# Side-chain swaps in a minibinder against TerB

This site on the tellurite resistance protein TerB from Hungatella poses a mixed chemical problem: a binder must cover helices bearing methionine, valine and leucine while accommodating the charged side chains among them. The starting design is a helical minibinder of 65 residues. All structures and binding changes here are computed from modelled interfaces rather than measured.

Target sequence: MAVKDDYVMRMIKDMARVLARLILGKDDINYVLPEDEEFTVIDNLYKKLITMADAGQINEAENILLDELEDRSSEYFEMAASFYLHLNEYDDEFLDSHQYSREEINEGIEHLGKEFGVDLGGAEKWI

Starting binder: SKYNKEDVRIAIMILKYMILMAIAEGDKEKAKKYKEQLDKVYELIKNKDYKKLAEMSEEILKEFP

Computed backbone of the complex, before any changes:
Amino acid sequence: MAVKDDYVMRMIKDMARVLARLILGKDDINYVLPEDEEFTVIDNLYKKLITMADAGQINEAENILLDELEDRSSEYFEMAASFYLHLNEYDDEFLDSHQYSREEINEGIEHLGKEFGVDLGGAEKWI
Amino acid sequence: SKYNKEDVRIAIMILKYMILMAIAEGDKEKAKKYKEQLDKVYELIKNKDYKKLAEMSEEILKEFP
Repeated sequence: MAVKDDYVMRMIKDMARVLARLILGKDDINYVLPEDEEFTVIDNLYKKLITMADAGQINEAENILLDELEDRSSEYFEMAASFYLHLNEYDDEFLDSHQYSREEINEGIEHLGKEFGVDLGGAEKWI
Repeated sequence: SKYNKEDVRIAIMILKYMILMAIAEGDKEKAKKYKEQLDKVYELIKNKDYKKLAEMSEEILKEFP
């Protein structure tokens, strides 16, 4: 299954990139914490969430992210996508050992896209 | 009577990815095609048609190495 795992990781990256193009008009997700500027509210949230996830509190971090989803700003979308891409860099052992999975990363990105107007289940509207 | 759940999950992810790519290309025929396949997979799961589910997910995986 290692070959399928590599494929899934790349597919998740591609999905995030395509969503950035559709939702933000950008070629890629380019969110990074500033080095020489003060943190915004979104920057502080991102820092908190990746700190929690790196410590193994992945589900807890995701729950906090989702609680803040009502913001629906472009900045929130880009930060949230970056959070899932950060999770996607973990290996399967780390994800599994903290009651999470690569499939949940994929589902999280799909849900994020849906909340910003890209609904894969509603593709019939395009006909 | 069992099927490979991992293969089915990956097939579903592939179909969703292909729908997304079709949307991004503005290709309504592709979007409809993959959406119909996705709906069929969910129908097979709901009806517990594990033989066709295994066959369909295997075909989907073969298309996307």

Each mutant carries swaps in the binder and is compared with the baseline, the best design up to that point.

## The central face of helix 1

The predicted effect of M13->N, I23->Y and A24->L together is strongly detrimental to affinity. In the baseline, binder M13 rests against target V8 and N106, I23 against target W126, and A24 against target L22. The mutant has no reliable placement, and the loss cannot be assigned to one swap.

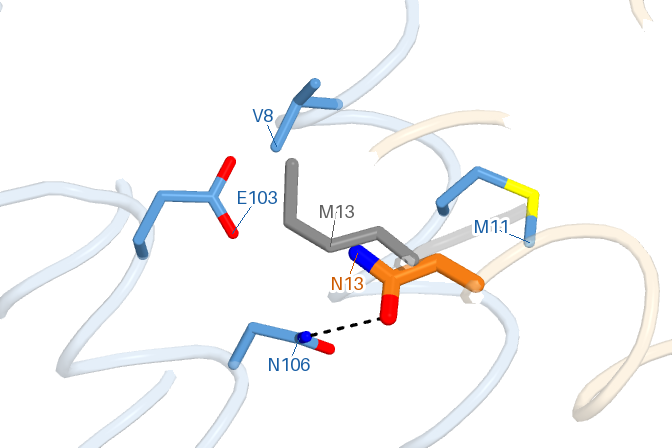
M13->N is shown with target V8, M11, E103 and N106, the old side chain in gray, the new in orange and the target residues in blue. In every panel, a dashed line is a polar contact in that particular model; the description keeps to bonds found in a majority of the models.

With M13->N alone, the binder is predicted to bind far more loosely, again without a dependable pose. Asparagine is shorter and more polar than methionine, so it probably covers target V8 poorly.

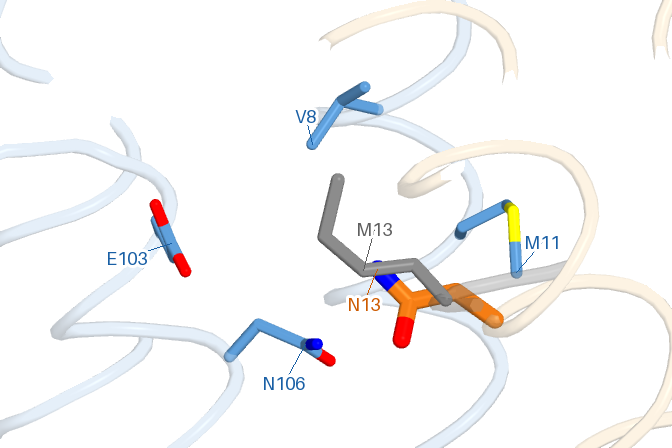
The single swap M13->N is shown with target V8, M11, E103 and N106.

When L20->M is present, the binder's hold is expected to loosen sharply. Binder L20 sits among target M15, V18, L19 and L120, whereas the mutant cannot be placed with confidence. Methionine is also nonpolar, which suggests that leucine's branched shape matters here.

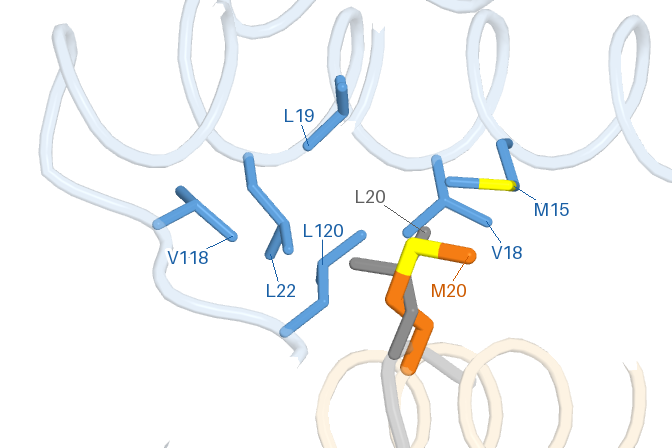
L20->M is shown with target M15, V18, L19, L22, V118 and L120.

For A24->K, predicted binding gets much worse. Alanine lies against target L22, but lysine finds no lasting partner and the binder adopts another pose. A long, charged side chain appears ill suited to this nonpolar contact.

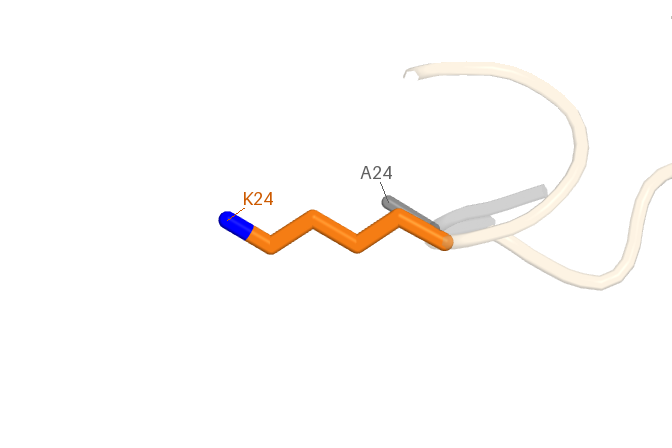
A24->K is shown with the old binder overlaid on the new pose.

## The C-terminal loop and helix 3

F64->Y raises predicted affinity, and this mutant becomes the baseline. Phenylalanine contacts only target Y7. Tyrosine keeps that contact, adds a backbone hydrogen bond with it, lies against target R10 and M11, and hydrogen-bonds to target D14. The added hydroxyl plausibly anchors the ring where nonpolar and charged surfaces meet. Helix 1 also adjusts, with binder L20 exchanging target L19 for L22.

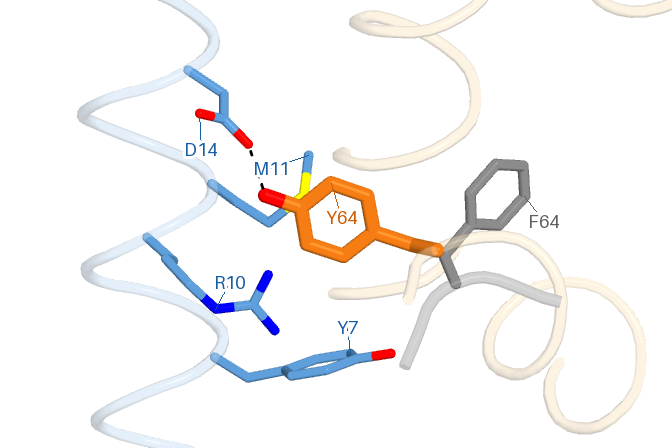
F64->Y is shown with target Y7, R10, M11 and D14, the old binder overlaid on the new pose.

The computed effect of L61->A on affinity is beneficial, and the swap is carried forward. Leucine makes a backbone hydrogen bond with target Y7, which alanine only grazes, and binder K32 loses target I127. These contacts do not explain the gain.

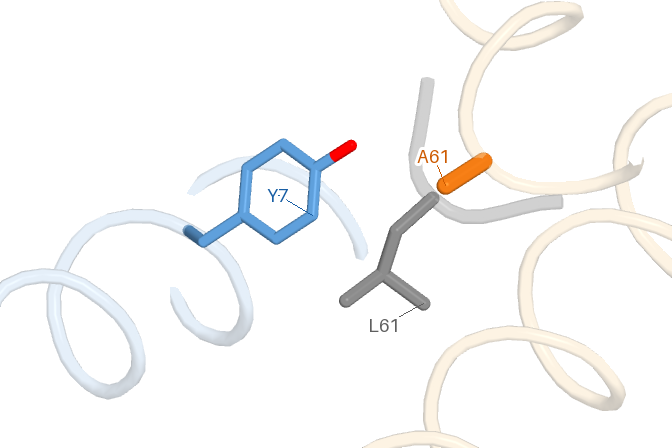
L61->A is shown with target Y7.

## Helix 1 along the target's methionines and beyond

With I14->V, Y17->L and I19->T, the binder is predicted to bind more tightly, and all three enter the baseline. Binder V14 retains the contact with target M11. Position 17 shifts from target D14, M15 and V18 to M11, D14 and M15, while binder T19 reaches target L120, which isoleucine does not steadily contact in the preceding baseline. Binder A61 and Y64 gain backbone hydrogen bonds with target Y7. Smaller side chains may let the helix seat better, but no swap can be credited individually.

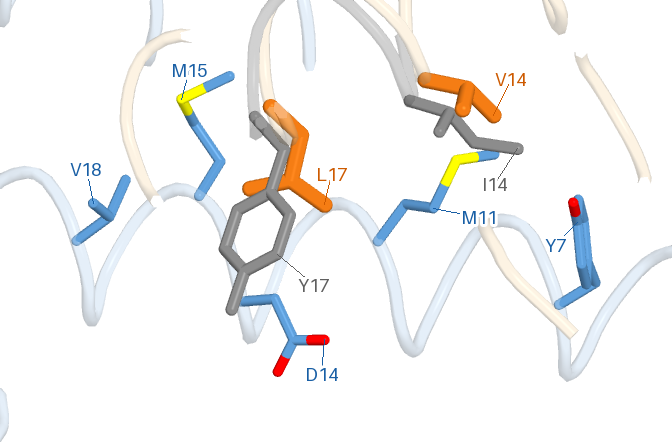
Y17->L and I14->V are shown with target Y7, M11, D14, M15 and V18.

When V14->H, L17->F and P65->S are present, the modelled hold loosens. Histidine trades packing against target M11 for a hydrogen bond to target Y7, and phenylalanine adds target V18 to leucine's contacts. Serine loses proline's backbone hydrogen bond with target R10 and only brushes target V3. Binder A61 and Y64 also lose backbone hydrogen bonds, so a disturbed C-terminal attachment may underlie the combined loss.

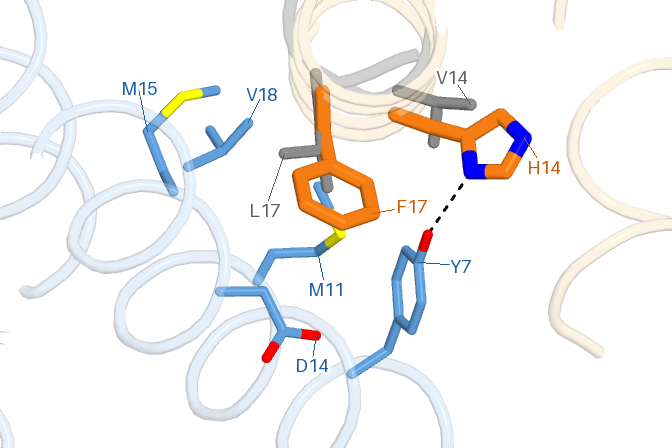
L17->F and V14->H are shown with target Y7, M11, D14, M15 and V18.

For E25->D, predicted binding stays about where it was, and the baseline stands. Glutamate has no persistent partner, whereas aspartate forms a salt bridge with target R21. Contacts appear with target G122 and W126, but binder V14 loses target M11. The changes may offset one another.

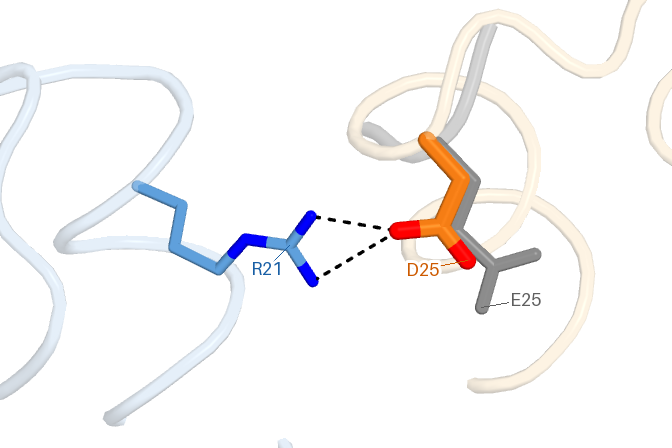
E25->D is shown with target R21.

L20->N greatly lowers predicted affinity. Leucine now lies among target M15, V18, L22, V118 and L120, and the mutant yields no trustworthy pose. Burying an amide there is probably costly. Together with the methionine result, this points to a need for both shape and hydrophobicity.

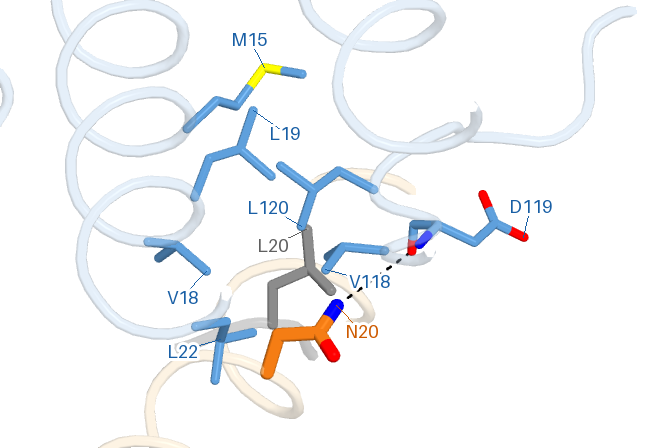
L20->N is shown with target M15, V18, L19, L22, V118, D119 and L120.

## The ends of helix 1 and the neighbouring helices

The expected effect of R9->E on affinity is strongly detrimental. Arginine forms a salt bridge with target E103, while glutamate merely skims target W126 in an altered pose. Repulsion between the two carboxylates is a likely cause.

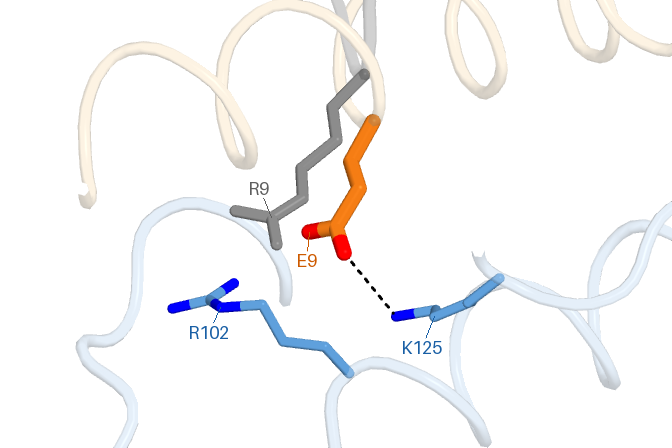
R9->E is shown with target R102 and K125, the old binder overlaid on the new pose.

With A22->G, the binder is predicted to bind much like the baseline, which is retained. Neither residue steadily touches the target, consistent with the neutral result, although binder M21 loses target V18 and binder K35 loses target L120.

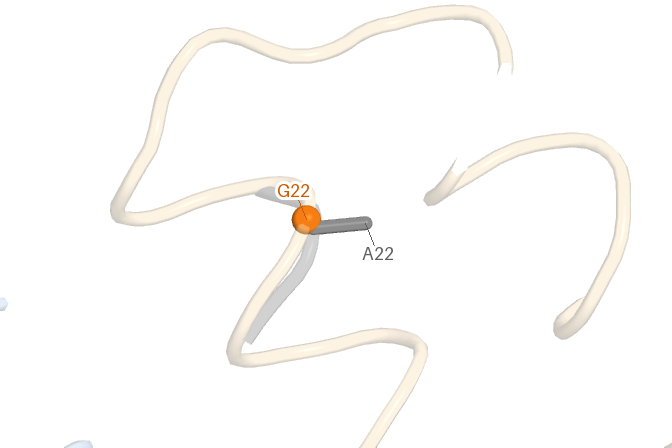
A22->G is shown in close-up.

When I10->M, L17->M and K28->P are present, the predicted hold loosens greatly. Binder position 10 keeps target K4 and Y7 but loses V8, and position 17 keeps target D14 but loses M11 and M15. Proline gives up lysine's faint contact with target I127. Reduced nonpolar packing could account for the result, and proline may also alter helix 2, but these effects are not separated.

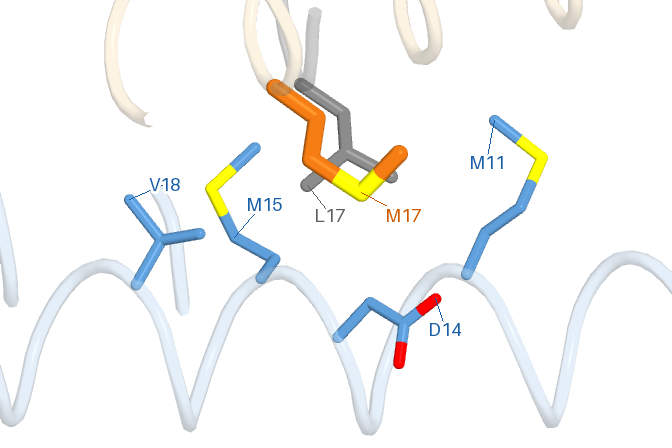
L17->M is shown with target M11, D14, M15 and V18.

For R9->Q, computed binding stays roughly level, and the swap is not kept. Glutamine loses the salt bridge and scarcely reaches target E103, while binder K16 gains a salt bridge with target E124. Arginine's pairing therefore seems dispensable, and the glutamate penalty more likely reflects added negative charge.

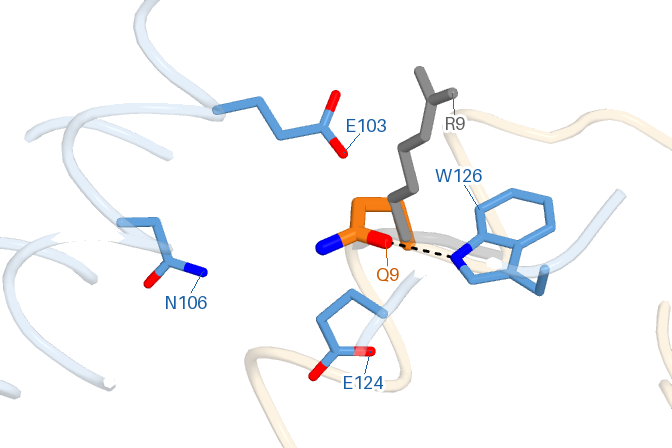
R9->Q is shown with target E103, N106, E124 and W126.

Together, M21->E, E25->D and A54->G keep predicted affinity essentially unchanged, leaving the baseline in place. Binder E21 preserves methionine's contact with target V18 but approaches the like charge of target D14. Binder D25 again pairs with target R21, and position 54 stays off the interface. The salt bridge may balance the repulsion and some lost packing on target V8 and M11.

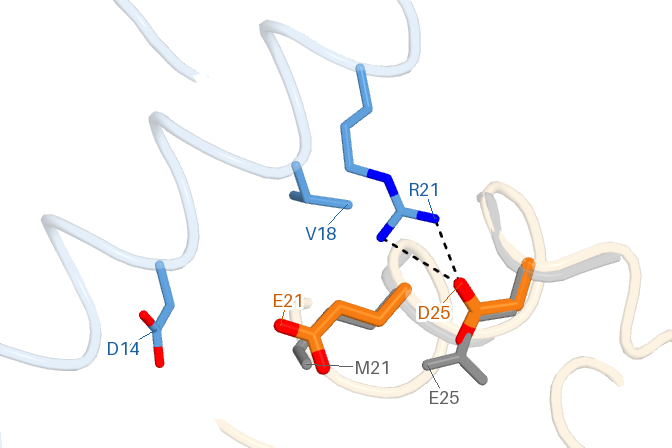
M21->E and E25->D are shown with target D14, V18 and R21.

No appreciable effect on affinity is expected from I60->V, and it is not adopted. Neither side chain has a stable target contact, which may explain the tolerance, though binder V14 loses target M11 and binder A61 loses its backbone hydrogen bond with target Y7.

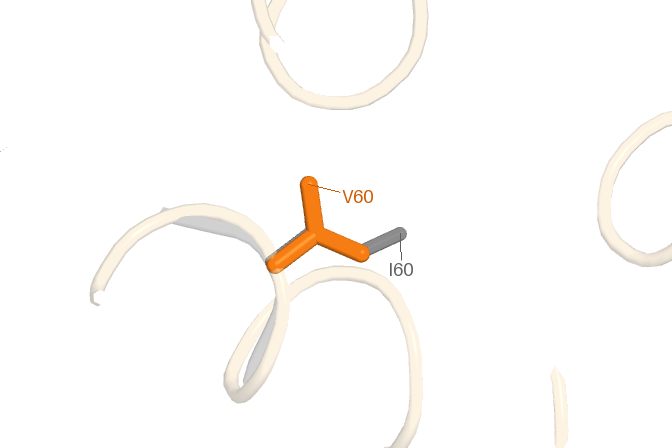
I60->V is shown in close-up.

## The whole interface

The best design carries I14->V, Y17->L, I19->T, L61->A and F64->Y. It is predicted to bind far better than the starting binder, and its interface is modelled with confidence.

Final binder: SKYNKEDVRIAIMVLKLMTLMAIAEGDKEKAKKYKEQLDKVYELIKNKDYKKLAEMSEEIAKEYP

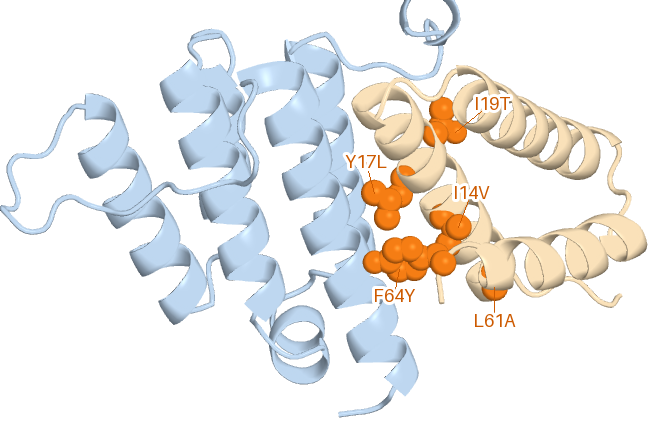
The final complex is shown with the target in pale blue, the binder in pale orange and the side chains that differ from the start as orange spheres.

The predictions favor a closely fitted nonpolar face on binder helix 1. Single swaps support leucine at 20 in the cluster around target M15, V18 and L120, methionine at 13 over target V8, and alanine at 24 against target L22. Binder I10, V14, L17 and T19 complete this face, although their support comes only from combined swaps. At the C-terminus, the models prefer alanine at 61 and tyrosine at 64, which both packs against the target and hydrogen-bonds to its D14.

Around this core, binder D7, R9 and K16 meet opposite charges on target K4, E103 and E110, though neutral glutamine serves about as well at 9. The predictions argue against an acid at 9, asparagine at 13 or 20, lysine at 24, and even the seemingly conservative methionine at 20.